# An antibody interface on a molybdopterin synthase sulfur carrier

The surface this antibody Fv covers combines helices, exposed strands and loops, and runs out along a C-terminal tail. It belongs to the molybdopterin synthase sulfur carrier subunit of a Pseudomonadota bacterium. Nothing here has been assayed: all structures and effects on binding are computed.

Target sequence: MMGKVNVRFFANLKDLAGTDSLDFEIKDNMTVKEFVSKLLNELPALKAMMEQRRVFISINQEMAQNDDIIKDGDEIGLLPPFSGG

Starting Fv: VH: EVQLVESGGGVVQPGRSLRLSCAASGFTFDEPWMHWVRQAPGKGLEWVAVILTDGSETYYADSVKGRFTISRDNSKSTLYLQMNNLRAEDTAVYYCARDKDYKDSYFYSSASAFDYWGQGTLVTVSS VL: QSVLTQPPSVSAAPGQKVTISCSGSSSNIGRFGASWYQQLPGTAPKLLIYDRNKRASGIPDRFSGSKSGTSATLGITGLQTGDEADYYCGTLDFLSSAYVFGGGTKLTVL

The two are predicted to dock like this:
């Protein structure tokens, strides 16, 4: 069974992703950790930045942890720690 | 054993400058973000500044912007705070603090947390 | 005026439970949760709680943390006289590009 999430990029992450948001297909019982890995394989500029800098993940506006499960219809936010001022 | 030892505090007149150092040992110094946090006598904690791993980015509290400069020398495992144009309200114990490194994937789930602190060095700005 | 609001003091008897609140906004606690620090008299602060609810190494399980919306809570059960200290919440604030602390809460064990 395939599901979808809406991924939103905040601050300078929009530029690295090339968009404010995108829909992303997910599988049943996909963890945040698995999701981020798959997302970043499609977004090489963002992947490179995240290997060097902290980025936080939210699920429906709540900070996520690695083992949290992504569900169909979730909104996934990617946020840097600072706005970049 | 992780250790952070601040030095360079003292009594100075308003308008003068002072440079604090924090000697770090017991961990790979060039991996974590490093912070300065201060505490005026009888008051709460006030965050001062952060410097990212390679020193390429720094951020400051509004109260010190333009007057204080955080820096690091990773080859000497030392964090610095250059404090210019000191004011009476800068009187405080200054702590060096290590940001907890919690990377086990491409992202952090932590809101920055200071897992090791020095014992502080007192700066007194007085006429 | 701290960006994060804590009660100035709380008290309870030994063996009781106490909670300490930390009220913030969507740009700080709402995004990042909070960490909690204990400062015993005359000492540097010590990390208790990070990632909203995870205990730092060596911290007993009678200390707990939680987050709801833009607020964080530190819980302490089985109070001991040695728990008398100042307690601070802290977190990143995205909009100001800064780390922020609450004003601190003095815990008295009566």
């Amino acid at each position: 069974m395939m599901g979808k999430v809406n991924v939103r990029f905040f601050a300078n992450l929009k530029d690295l992703a090339g968009t404010d948001s995108l829909d992303f297909e997910i599988k049943d019982n996909m963890t945040v950790k698995e999701f981020v890995s798959k997302l970043l394989n499609e977004l090489p500029a963002l992947k490179a930045m995240m290997e060097q800098r902290r980025v936080f993940i939210s699920i429906n506006q709540e900070m996520a942890q690695n083992d949290d499960i992504i569900k169909d219809g979730d909104e996934i936010g990617l946020l840097p720690p600072f706005s970049g001022g | 054993e992780v250790q952070l030892v601040e030095s360079g505090g003292g009594v100075v007149q308003p308008g003068r400058s002072l440079r604090l150092s924090c000697a770090a040992s017991g961990f790979t110094f060039d991996e974590p973000w490093m912070h300065w946090v201060r505490q005026a006598p009888g008051k709460g904690l006030e965050w001062v500044a952060v410097i990212l791993t390679d020193g390429s980015e720094t951020y400051y509290a509004d109260s010190v912007k333009g007057r204080f400069t955080i820096s690091r020398d990773n080859s000497k495992s030392t964090l610095y705070l250059q404090m210019n144009n000191l004011r009476a309200e800068d009187t405080a114990v200054y702590y060096c603090a290590r940001d907890k490194d919690y990377k086990d994937s491409y992202f952090y789930s932590s809101a920055s947390a200071f897992d090791y602190w020095g014992q502080g060095t007192l700066v007194t700005v007085s006429s | 005026q701290s960006v994060l609001t804590q009660p100035p003091s709380v008290s309870a008897a030994p063996g009781q439970k106490v909670t300490i609140s930390c009220s913030g906004s969507s740009s700080n606690i709402g995004r990042f949760g909070a960490s909690w620090y204990q400062q015993l008299p005359g000492t540097a602060p010590k990390l208790l709680i990070y990632d909203r609810n995870k205990r730092a190494s060596g911290i007993p399980d009678r200390f707990s943390g939680s987050k709801s919306g833009t607020s964080a809570t530190l819980g302490i059960t089985g109070l001991q006289t040695g728990d008398e200290a100042d307690y601070y919440c802290g977190t990143l604030d995205f909009l100001s590009s800064a780390y922020v602390f609450g004003g601190g809460t003095k815990l008295t064990v009566l």

Heavy- and light-chain residues carry the prefixes H: and L:, and target residues have none. Numbering is sequential along each chain rather than following an antibody scheme. Each design is made from, and compared with, the best so far, called the template.

## The strand face and the helical flank

The first design carries L:F32Y in CDR-L1, where the phenylalanine rests against F56 and M63. Under this variant, the predicted interaction is essentially unaffected, and the template stands. The tyrosine keeps F56 but leaves M63, while H:Y108 gains a hydrogen bond to the N66 backbone. These changes may offset each other.

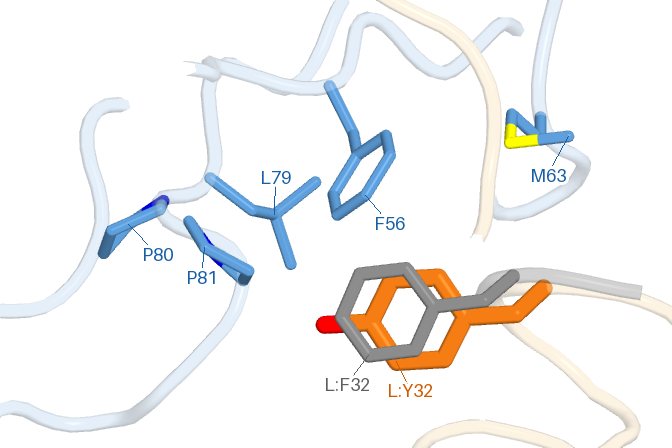
L:F32Y near F56 and M63, with the old side chain in gray, the new one in orange and target residues in blue. Dashes in these pictures mark polar contacts in a single prediction; only those that persist from model to model count as bonds in the text.

In CDR-H3, H:D104E lengthens an aspartate that only grazes K33, and H:F107T replaces a ring lying against V32, V36, I57 and N66. With both, the Fv is expected to bind much as before, so neither is kept. The glutamate finds no stable partner. The threonine meets K33 and V36 and hydrogen-bonds to N66, perhaps compensating for the lost ring.

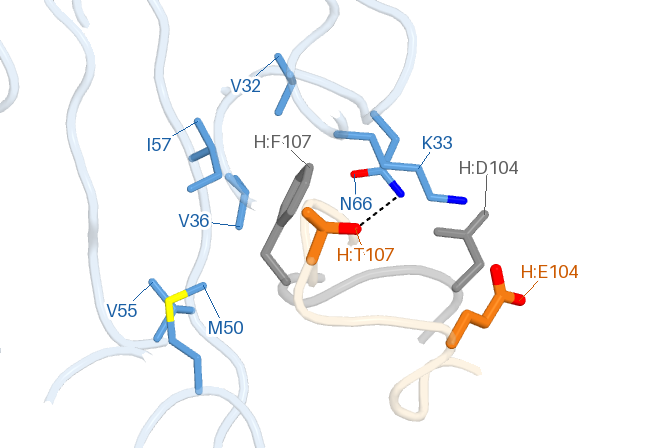
H:F107T and H:D104E beside V32, K33, V36 and N66.

H:F107Y adds a hydroxyl to that same ring between V32, V36, I57 and N66. On this prediction, binding would be about the same, and the phenylalanine stays. The tyrosine retains V36 and hydrogen-bonds to N66 but loses V32 and I57. As with threonine, trading hydrophobic packing for a polar contact appears roughly neutral.

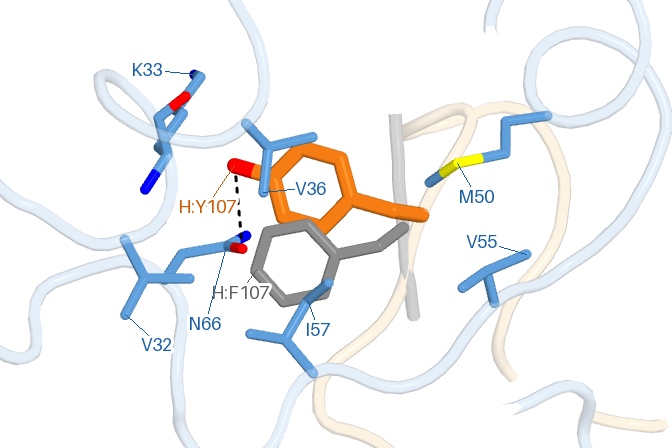
H:F107Y among V32, V36, I57 and N66.

H:Y106D puts a small acid in place of a tyrosine spread across V36, S37, L40 and E51. The modelled interaction is little affected, leaving the template unchanged. The aspartate merely brushes N66, so the tyrosine's packing seems to contribute less than its extent suggests.

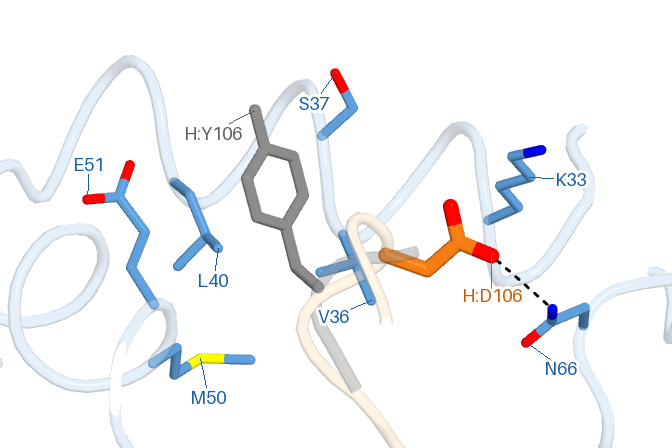
H:Y106D beside V36, S37, L40, E51 and N66.

## Around F56, M63 and F82

Further along CDR-H3, H:S112I replaces a serine that hydrogen-bonds to R54. The Fv is now predicted to bind more readily, and this design becomes the template. The isoleucine packs against F56 and F82, although L:F94 lets go of P80, F82 and S83. A branched hydrocarbon probably suits these aromatic neighbours better than a small hydroxyl does.

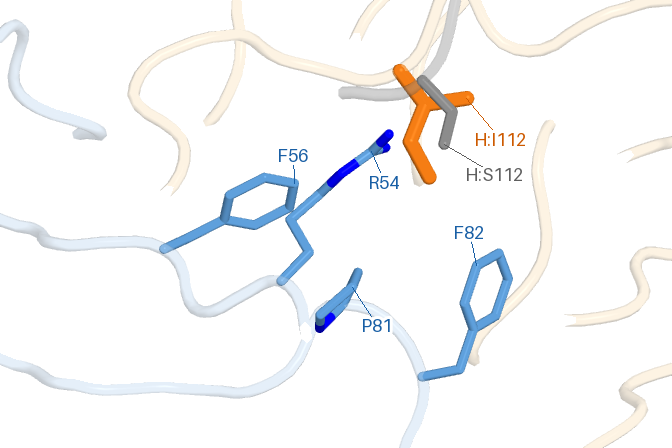
H:S112I near R54, F56 and F82.

The next design pairs H:A111M, at an alanine touching M63, with L:L92G, at a CDR-L3 leucine touching F56, P81 and F82. Together they would weaken predicted binding, and both are dropped. The methionine still meets M63, but the glycine has no lasting contact. Uncovering the hydrophobic patch is the likelier cause, though neither mutation is examined alone.

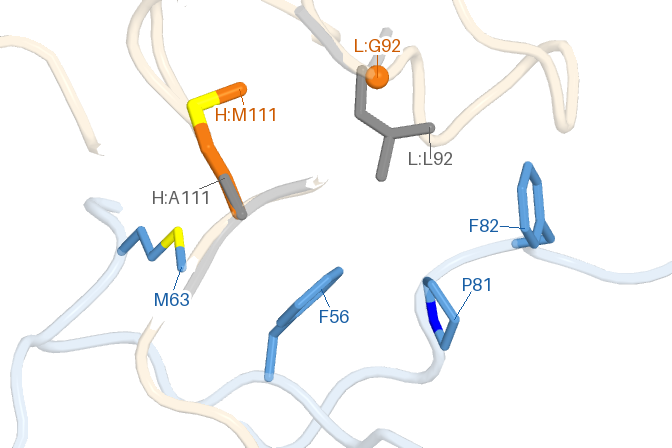
H:A111M and L:L92G near F56, M63, P81 and F82.

H:Y59F removes the hydroxyl from a CDR-H2 tyrosine resting on F82. Under this variant, the computed interaction hardly changes, and the template is retained. The phenylalanine holds F82 and also reaches S83, suggesting that the hydroxyl is dispensable.

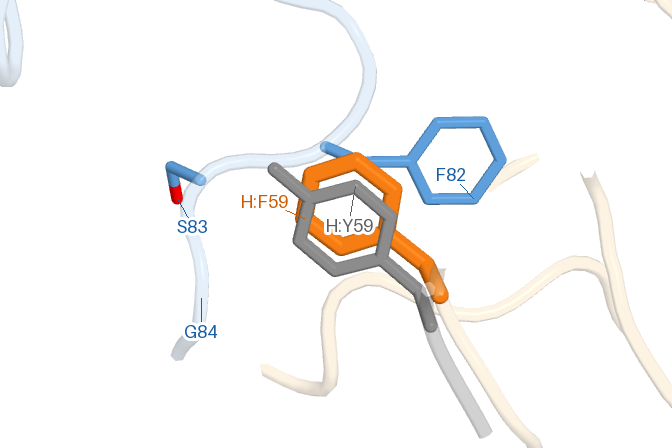
H:Y59F beside F82, S83 and G84.

H:A111P returns to the alanine against M63. With proline here, the Fv is expected to bind more readily, and the mutation enters the template. The M63 contact persists, and L:D51 gains a hydrogen bond to Q65. L:R52 now packs on M63, giving up a salt bridge to E62. Proline restricts the backbone and may hold CDR-H3 in a shape that seats the neighbouring light chain better.

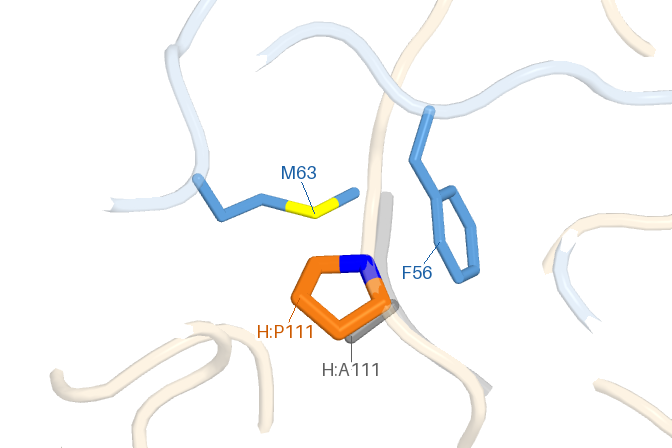
H:A111P near F56 and M63.

## The heavy-chain rim and the light-chain loops

H:Y59H alters the ring now lying on F82 and G84, while H:Y106N replaces a tyrosine that, in this template, only skims M50 and E51. Predicted binding would be little different, and the pair is set aside. The histidine keeps F82, and the asparagine just reaches K33. Covering F82 seems possible with several kinds of ring.

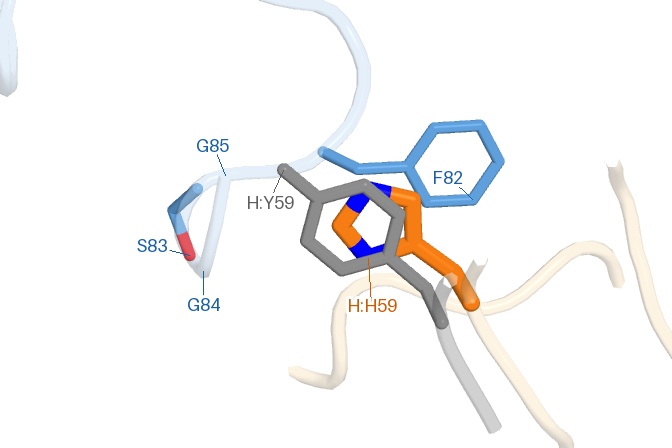
H:Y59H beside F82, S83 and G84.

H:Y106N is then made alone, at the same loose contact with M50 and E51. The modelled interaction is again largely unaffected, so the tyrosine remains. The asparagine lies only lightly against M50. Together with the aspartate result, this suggests that the position asks little of its side chain in these templates.

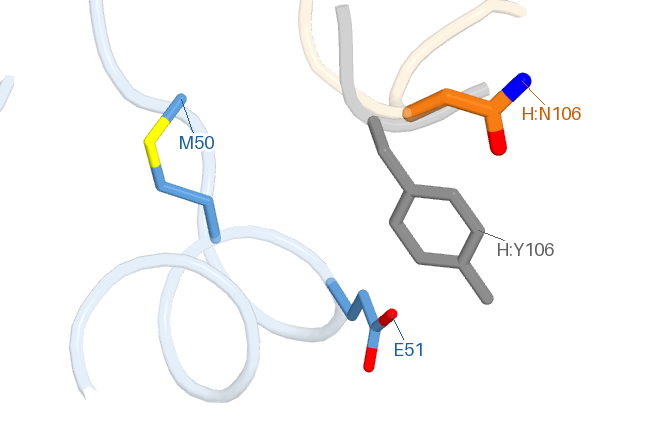
H:Y106N near M50 and E51.

In CDR-L2, L:R52L replaces an arginine that packs on M63 and hydrogen-bonds to its backbone. The Fv is now predicted to bind less readily, and the arginine is kept. The leucine makes no steady contact. It is shorter and has no side-chain donor, so it probably cannot replace either interaction.

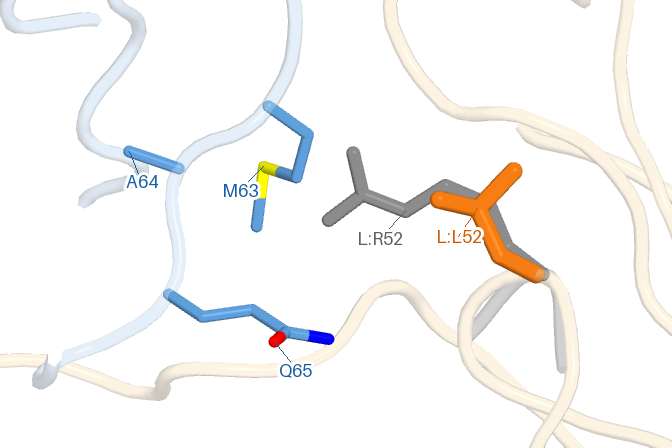
L:R52L beside M63, A64 and Q65.

L:F94V shrinks a CDR-L3 ring that now rests on F10 and L79. On this prediction, binding would be much the same, and the template holds. The valine loses touch with the target, while H:Y108 gains I57 and H:S109 gains F56. Either the ring contributes little or these shifts make up for it.

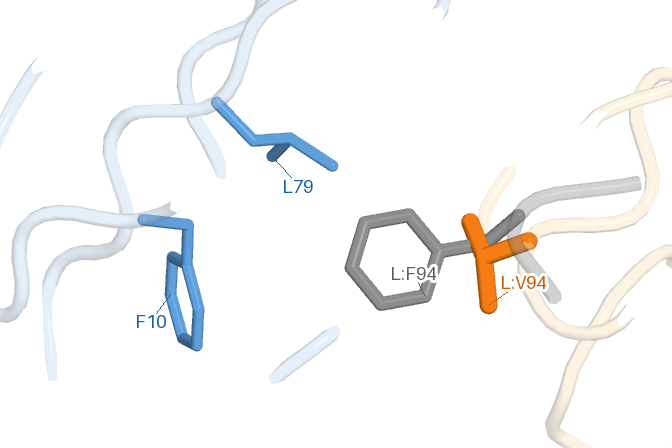
L:F94V near F10 and L79.

H:S109L enlarges a serine loosely facing the stretch from M63 to N66, and L:D51L removes the aspartate bonded to Q65. Under this variant, interaction is predicted to be disfavoured, and neither mutation is carried forward. Both leucines pack on Q65, and H:L109 also on N66, but L:F32 and L:R52 lose their packing on M63. Hydrophobic bulk may fit this polar loop poorly, though the two effects cannot be separated.

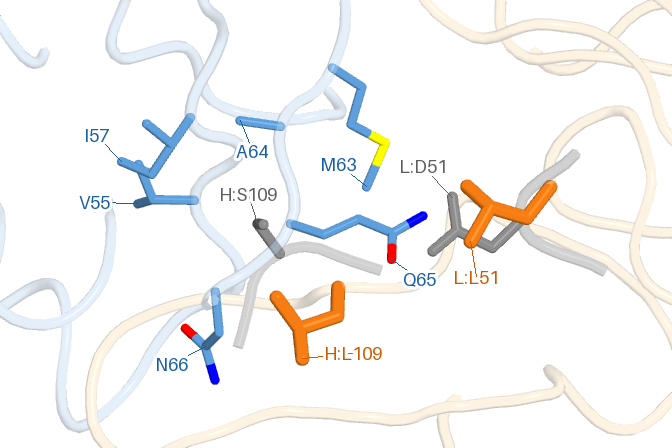
H:S109L and L:D51L beside M63, Q65 and N66.

## The R53 and Q61–M63 loops

H:L52Y replaces a CDR-H2 leucine now barely reaching R53, and H:Y102S replaces a CDR-H3 tyrosine with no stable target contact. With both, the Fv is expected to bind more readily, and they join the template. H:Y52 packs on R53 and H:D54 gains a salt bridge to it, while H:S102 stays clear of the target. An aromatic face suits arginine's flat, charged end, but an indirect effect of the serine on CDR-H3 is also possible.

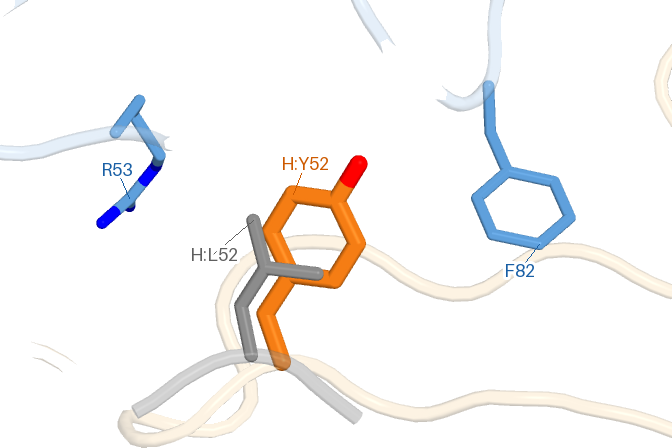
H:L52Y near R53 and F82.

H:Y52W and H:D54E enlarge both the ring against R53 and the acid paired with it. The pair would make modelled binding weaker, so the template is unchanged. The tryptophan still packs on R53, but the glutamate forms no salt bridge and H:S56 loses its hydrogen bond to that arginine. The site apparently depends on exact spacing, which either mutation could upset.

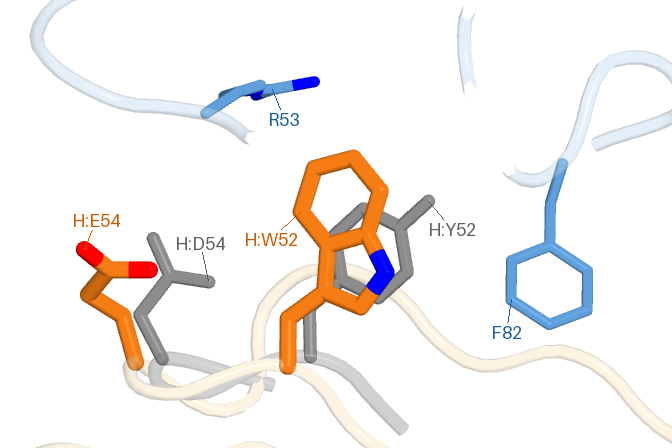
H:Y52W and H:D54E near R53 and F82.

In CDR-L1, L:R31F replaces an arginine that touches Q61 and forms a backbone-to-backbone hydrogen bond with M63. Under this variant, the predicted interaction is favoured, and the design becomes the template. The phenylalanine keeps that bond and packs against S58, Q61, M63 and L79, a partly hydrophobic surface that probably suits a ring better than a charge. Further away, H:D104 gains a salt bridge to R53 and H:Y106 a backbone bond to M50, which may also help.

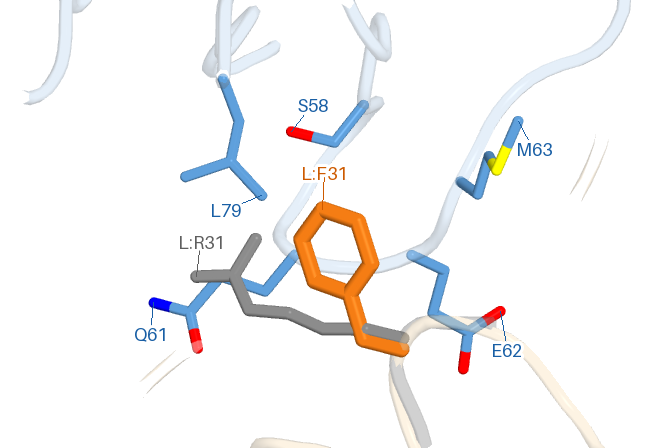
L:R31F among S58, Q61, M63 and L79.

## The interface as a whole

The best design combines H:L52Y, H:Y102S, H:A111P, H:S112I and L:R31F. It is predicted to be far better than the starting Fv, and its interface is modelled with confidence.

Final Fv: VH: EVQLVESGGGVVQPGRSLRLSCAASGFTFDEPWMHWVRQAPGKGLEWVAVIYTDGSETYYADSVKGRFTISRDNSKSTLYLQMNNLRAEDTAVYYCARDKDSKDSYFYSSPIAFDYWGQGTLVTVSS VL: QSVLTQPPSVSAAPGQKVTISCSGSSSNIGFFGASWYQQLPGTAPKLLIYDRNKRASGIPDRFSGSKSGTSATLGITGLQTGDEADYYCGTLDFLSSAYVFGGGTKLTVL

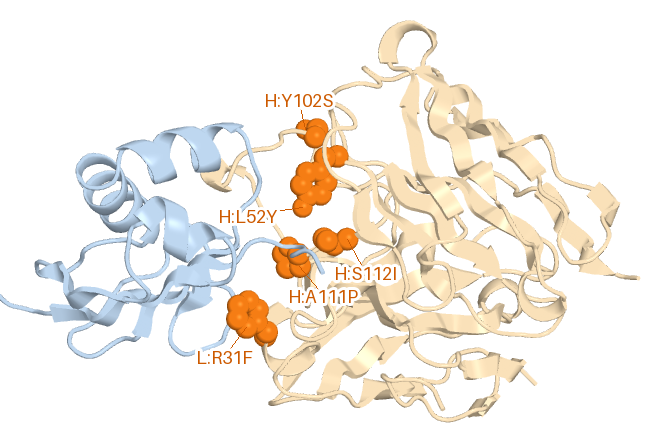
The final complex, with the target in pale blue, the binder in pale orange and side chains that differ from the start as orange spheres.

The predictions favour nonpolar cover over F56, M63, L79, P81 and F82. This comes from an isoleucine at H:112, a compact proline at H:111 and a phenylalanine at L:31, alongside the existing H:W33, L:F32 and L:L92. They also favour meeting R53 and R54 with acids and aromatic rings. H:Y52 and H:W33 supply the rings, H:D54, H:E57 and H:D104 pair with R53, and H:D99 and H:D101 pair with R54. The loop from M63 to N66 appears to need polar partners, especially a long hydrogen-bond donor such as L:R52.

H:59, H:106, H:107, L:32 and L:94 tolerate the substitutions tried, without predicted gain. The predictions argue against leucine at L:52 and, with the blame unresolved within each pair, against H:A111M with L:L92G, leucines at both H:109 and L:51, and enlarging H:Y52 and H:D54 together.